# Recognizing a helical face of a Tn5 transposase dimerisation domain

The target, a Tn5 transposase dimerisation domain-containing protein from Alphaproteobacteria, poses a problem of mixed chemistry. Aliphatic side chains and tryptophans line a helical face, with charged residues beside them and a loop along one edge. A binder must cover the nonpolar surface while accommodating the polar groups around it.

Target sequence: MVKLIAVYCILAWRVFWTTMIGRSAPRADPHLAVTDHEIALLDRLVPDLPAGERSLFAYVVKIARLGGYIARSRDPPPGNLVMWRGFARLTDIALGAALAQTSPGCG

The starting design is a 68-residue minibinder that meets this face with two helices.

Starting sequence: SPVLDKVFPAMAKATGSGIKVEKLKNAPDPDSEEAKKELKKALKKAKKDYKKVVELEEELLEEIVEDA

All structures and binding effects described here come from computation, not from experiment. Each variant is made from, and compared with, the template, meaning the best design so far. Substitutions always refer to the binder.

## V7A and V54I

Binder V7, in the first helix, rests on target I10, and V54, in the second, lies against target T35. With V7A and V54I, the binder's predicted hold is essentially unchanged. A7 only grazes target I10, while I54 packs on target R14, which binder Y50 ceases to pack against. Small losses and gains may offset each other. The template stays.

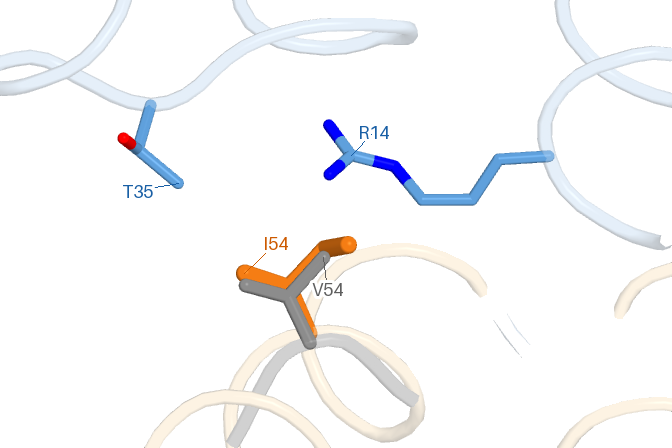
Close-up of V54I with target R14 and T35, showing the old side chain in gray, the new one in orange and target residues in blue. Only one of the repeated predictions is pictured each time, with dashes for its possible hydrogen bonds; the text goes by what most predictions agree on, which may be fewer bonds.

## S1K

Binder S1, in the loop at the N-terminus, only brushes target K3. The computed consequence of S1K is weakened binding, and the substitution is dropped. K1 makes no lasting contact. Repulsion between the two lysines is plausible, although the contacts alone do not explain the loss.

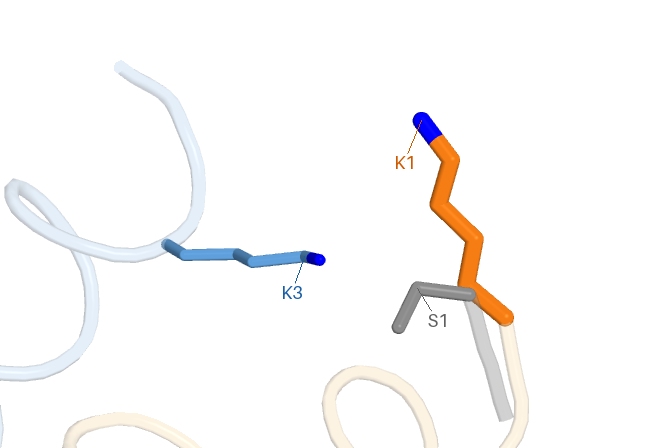
Close-up of S1K with target K3.

## T15Y and E22Q

In the first helix, T15 hydrogen-bonds to target W13 and packs on F16, while E22 forms a salt bridge with target R23. For the binder carrying T15Y and E22Q, modelled association is on par with the template, which is retained. Y15 still meets target F16 and Q22 lies against target M20, but both polar interactions disappear, as does the contact of binder M11 with target I10. These polar bonds may be worth little, perhaps because water competes for them.

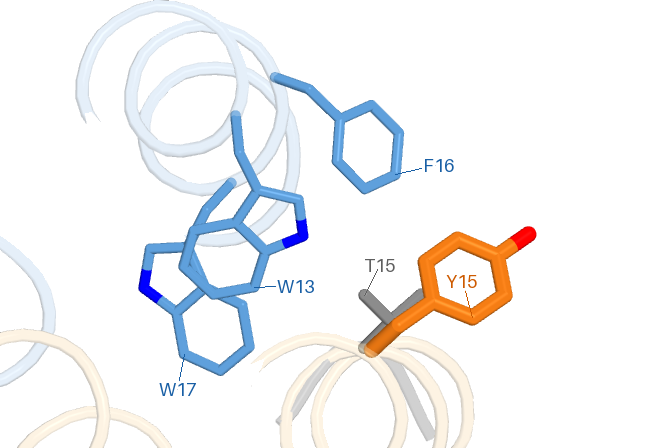
Close-up of T15Y with target W13, F16 and W17.

## E63R and I64F

Near the end of the second helix, E63 packs and pairs its charge with target K3, and I64 touches target K3 and L4. With E63R and I64F, the predicted hold loosens, so neither is kept. R63 finds no steady partner, F64 retains only target K3, and binder L60 loses target K3 and V7. Either charge reversal beside a lysine or the bulkier ring could unsettle this end of the helix.

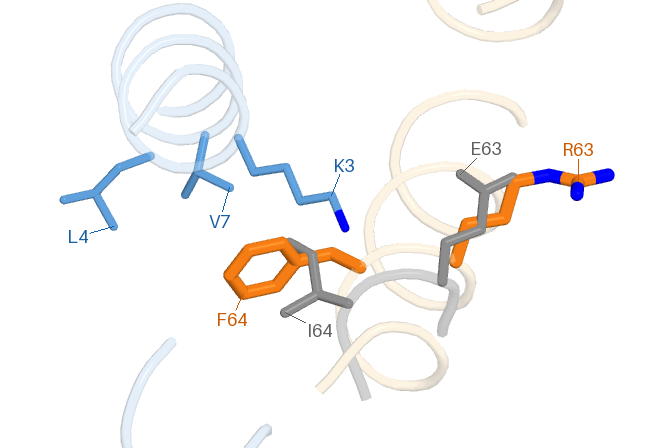
Close-up of I64F and E63R with target K3, L4 and V7.

## V7I

Binder V7 makes a nonpolar contact with target I10. The expected consequence of V7I is preserved binding, and the template stands. I7 meets the same partner. Together with the earlier alanine variant, this suggests that position 7 accepts aliphatic side chains of differing size.

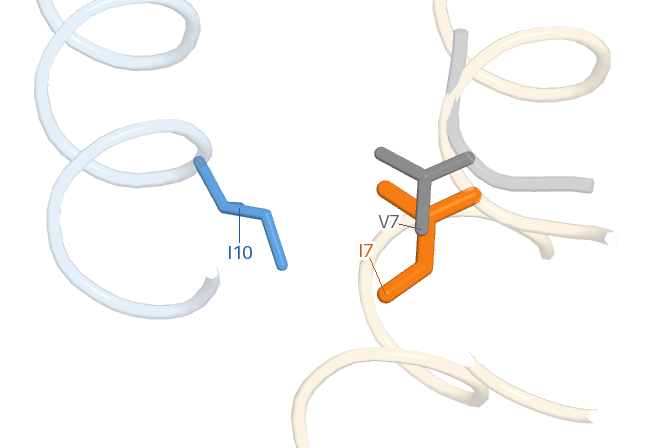
Close-up of V7I with target I10.

## A46G and E58R

In the second helix, A46 sits on target W17, and E58 scarcely reaches target T35. With both A46G and E58R, modelled association is comparable to that of the template, which remains in place. G46 only skims target W17 and L32, and R58 has no stable contact. The alanine methyl apparently contributes little, and position 58 seems too peripheral for its charge to matter much.

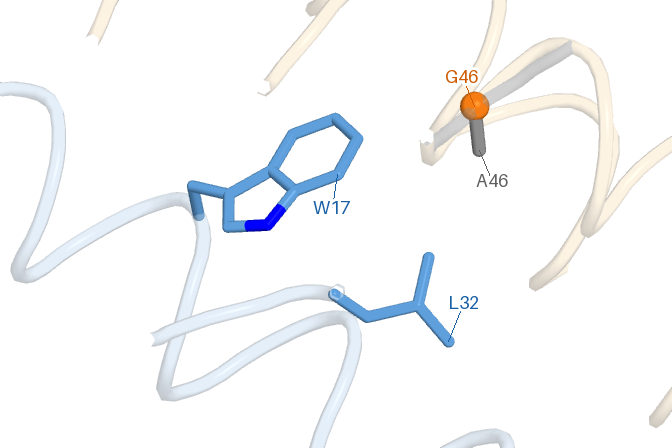
Close-up of A46G with target W17 and L32.

## M11S and E63L

Binder M11, in the first helix, spans target I10 and W13, while E63 is the salt-bridge partner of target K3. With M11S and E63L, the predicted hold loosens sharply, and both are discarded. S11 reaches only target W13, and L63 makes no lasting contact. Binder V7 loses target I10, and binder L60 shifts onto that residue from target K3 and V7. Both variants that remove E63 thus displace L60, suggesting that the glutamate helps position the helix. A polar serine in a nonpolar patch may add to the cost.

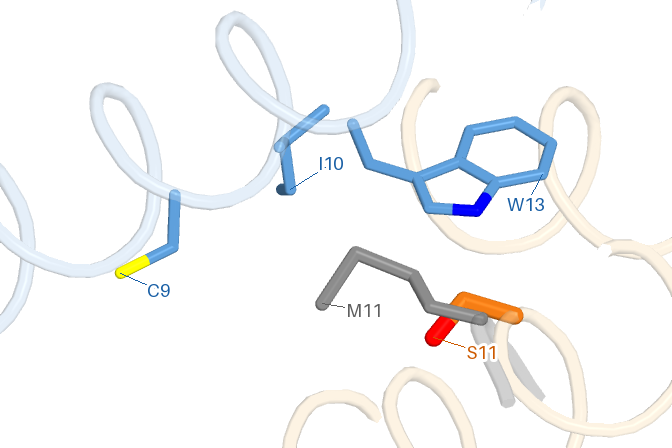
Close-up of M11S with target C9, I10 and W13.

## A14I and A46S

Binder A14, in the first helix, lies against target W13 and W17, and A46 meets W17 from the second. The computed consequence of A14I with A46S is greatly weakened binding, so the template is unchanged. Both new residues keep these partners, but binder T15 loses target F16, while binder E22 and K25 gain hydrogen bonds to target S24. The branched isoleucine may shift the first helix, or the serine hydroxyl may sit poorly against the indole; the pair does not distinguish these causes.

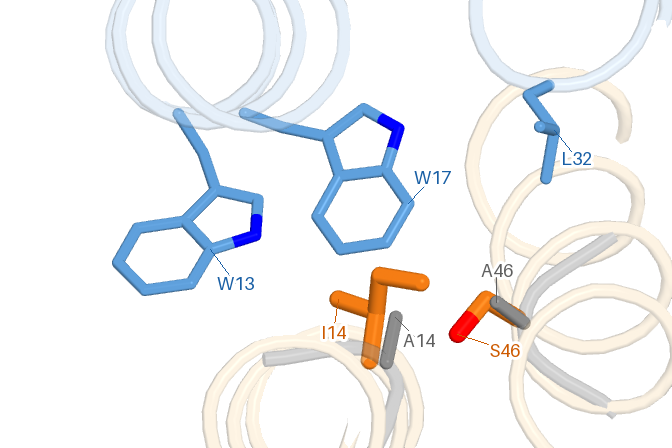
Close-up of A14I and A46S with target W13, W17 and L32.

## T15W and V54W

Binder T15 contacts target W13 and F16, and V54 contacts target T35. For the binder carrying T15W and V54W, predicted association is strongly disfavored relative to the template, and neither is adopted. W15 packs on target W13 without the hydrogen bond, and W54 spreads over target R14 and the stretch from H31 to T35. Meanwhile, binder A14 loses target W17 and binder V21 loses target I21. Since tyrosine at 15 and isoleucine at 54 were tolerated, one or both indoles are probably large enough to lever the first helix away.

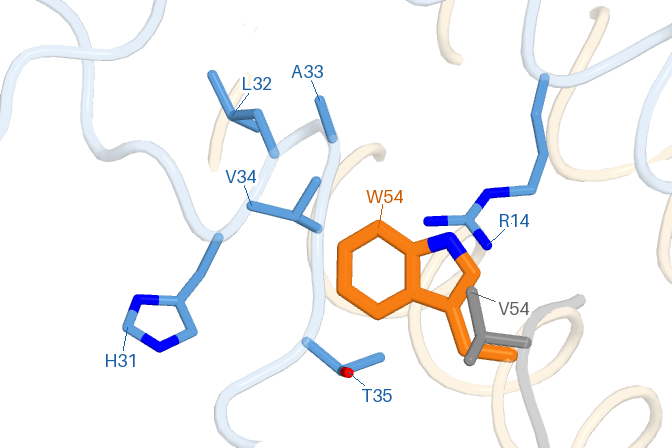
Close-up of V54W with target R14, H31, L32, A33, V34 and T35.

## E57R and L60G

In the second helix, E57 packs on target I10 and forms a salt bridge with R14, while L60 covers target K3 and V7. With E57R and L60G, the modelled hold slackens, and the template is kept. R57 still touches target I10 but brings a positive charge close to target R14, and G60 has no steady contact. Repulsion, lost packing and glycine's poor helix propensity could each contribute.

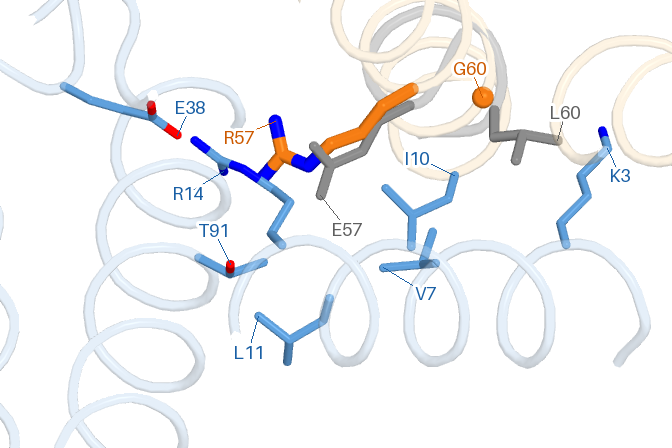
Close-up of E57R and L60G with target K3, V7, I10, L11, R14, E38 and T91.

## D67E

Binder D67, near the C-terminus, forms a salt bridge with target K3. The predicted consequence of D67E is roughly equal binding, so aspartate stays. E67 makes the same bridge, presumably because the flexible lysine accommodates either length of acid.

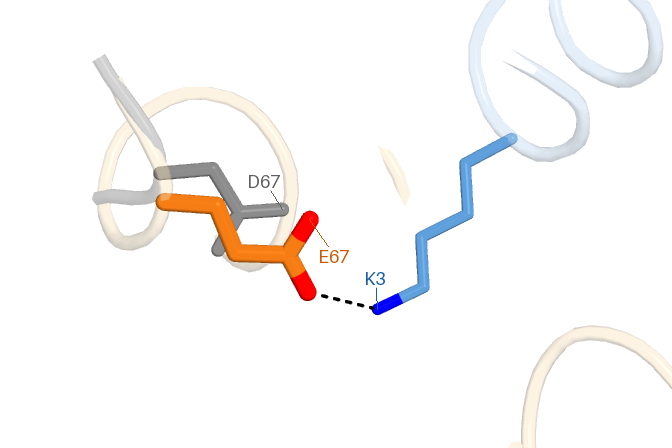
Close-up of D67E with target K3.

## F8L and Y50F

Binder F8, in the first helix, has no steady target contact. Y50, in the second, packs among target W13, R14, W17, L32 and A33, and hydrogen-bonds to R14 and the backbone of A33. For the binder carrying F8L and Y50F, computed association is favored over the template, and this variant becomes the new template.

F50 gives up the hydrogen bonds, keeps the packing partners and adds target V34. L8 remains off the interface, although binder L4 now touches target K3. A ring without a hydroxyl may settle better in this largely nonpolar pocket, but an indirect effect of F8L is also possible.

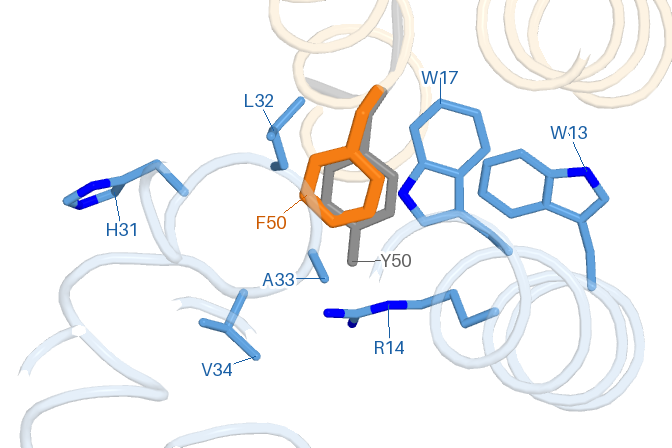
Close-up of Y50F with target W13, R14, W17, H31, L32, A33 and V34.

## K25A

Binder K25, in the first helix, leans on target S24. With K25A, the predicted hold is about the same, and the substitution is not carried forward. Alanine keeps the contact, suggesting that the lysine's length and charge add little.

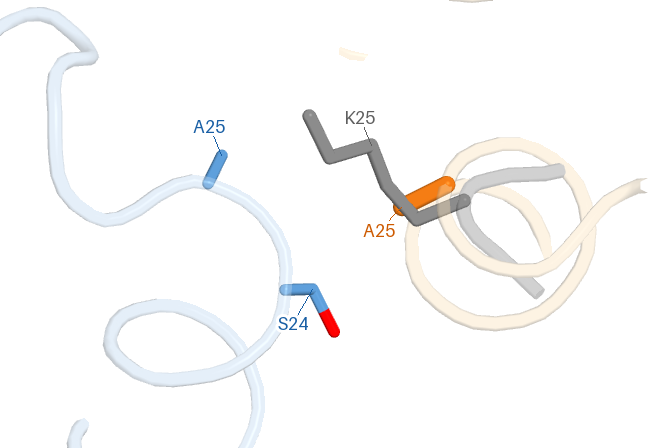
Close-up of K25A with target S24 and A25.

## M11T and F50V

Binder M11 packs on target I10 and W13, and F50 occupies the pocket between the target's tryptophans and loop. The modelled consequence of M11T with F50V is preserved binding, leaving the template as it is. T11 keeps only target W13, while V50 keeps target W13, W17 and L32 but loses R14, A33 and V34. The contacts do not explain this tolerance. It does suggest that position 50 need not be aromatic, and that lost reach to target I10 does not alone account for the M11S and E63L result.

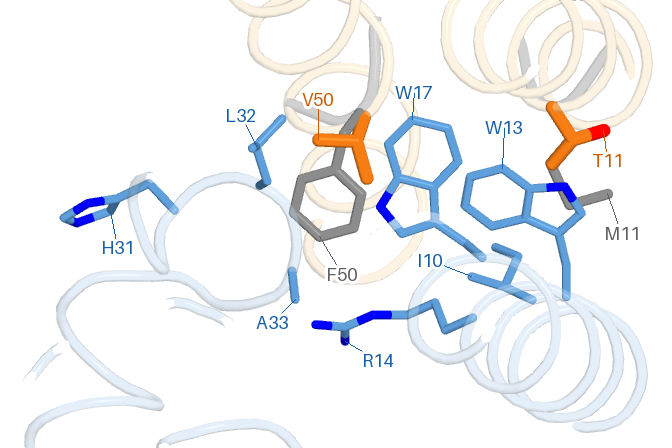
Close-up of F50V and M11T with target I10, W13, R14, W17, H31, L32 and A33.

## E22N

In the current template, binder E22 makes only glancing contact with target M20 and S24. With E22N, predicted association is level with the template, which is retained. N22 hydrogen-bonds to target S24, a bond that probably does little more than replace one to water.

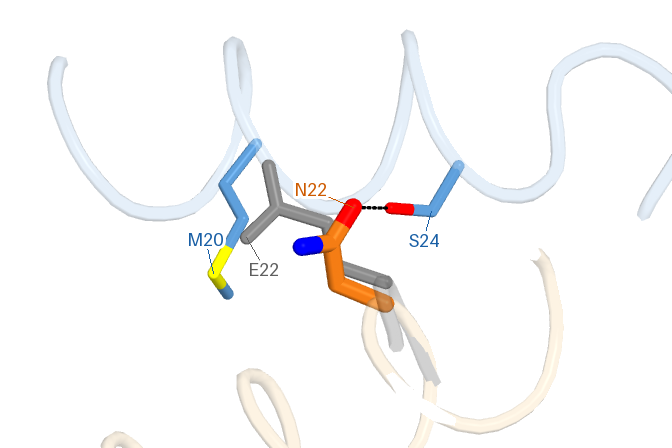
Close-up of E22N with target M20 and S24.

## V65A

Binder V65, late in the second helix, packs on target L99. With V65A, the computed hold tightens, and the variant becomes the template. A65 touches target A98 as well as L99. The smaller side chain probably lets the helices approach more closely, and alanine also suits a helix better than β-branched valine does.

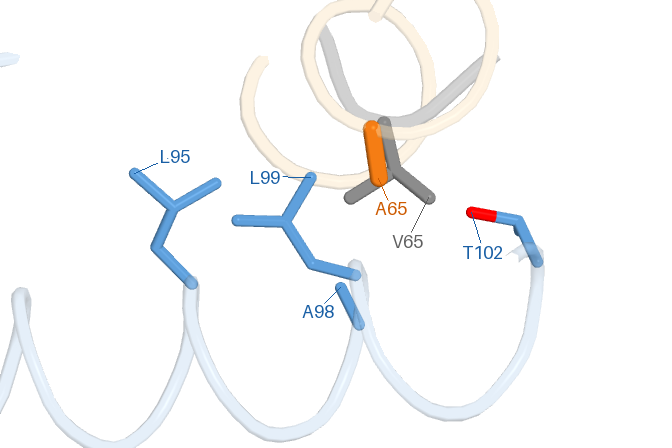
Close-up of V65A with target L95, A98, L99 and T102.

## K47Y

Binder K47, in the second helix, forms a salt bridge with target D29 and packs on H31 and L32. The expected consequence of K47Y is little change in binding, so lysine stays. Y47 retains only target H31, and binder F50 loses target V34. The salt bridge appears dispensable, or else the ring's packing compensates for it.

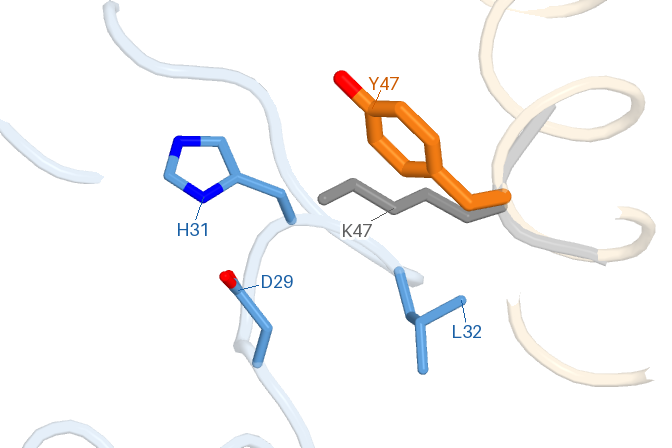
Close-up of K47Y with target D29, H31 and L32.

## The resulting design

The best design carries F8L, Y50F and V65A. Its interface is modelled with confidence, and its predicted binding is much stronger than that of the starting design.

Final sequence: SPVLDKVLPAMAKATGSGIKVEKLKNAPDPDSEEAKKELKKALKKAKKDFKKVVELEEELLEEIAEDA

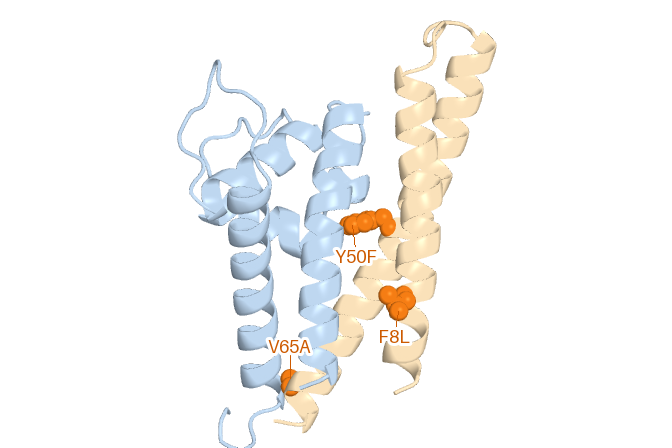
The whole final complex, with the target in pale blue, the binder in pale orange and side chains that differ from the start as orange spheres.

## What the target asks of a binder

The predictions favor a closely fitted nonpolar core. Binder positions 11, 14, 46 and 50 cover target I10, W13, W17 and the neighboring loop. They are best served by small residues at 14 and 46 and a nonpolar one at 50, where phenylalanine was favored together with F8L. Further along, aliphatic L60, L61 and I64 cover the target's N-terminal region, and alanine outperforms valine at 65, against target A98 and L99.

The predictions also favor keeping acids opposite the target's basic residues: E57 for target R14, and E63 and D67 for target K3, with glutamate serving equally at 67. Binder positions 7, 22, 25, 47 and 58 appear permissive.

The changes to avoid are lysine at position 1 and, on the evidence of paired substitutions only, loss of the acid at 57 or 63, glycine at 60, phenylalanine at 64, serine at 11 or 46, isoleucine at 14, and tryptophan at 15 or 54. In these models, a large side chain that gains contacts of its own can still accompany a poorer fit overall.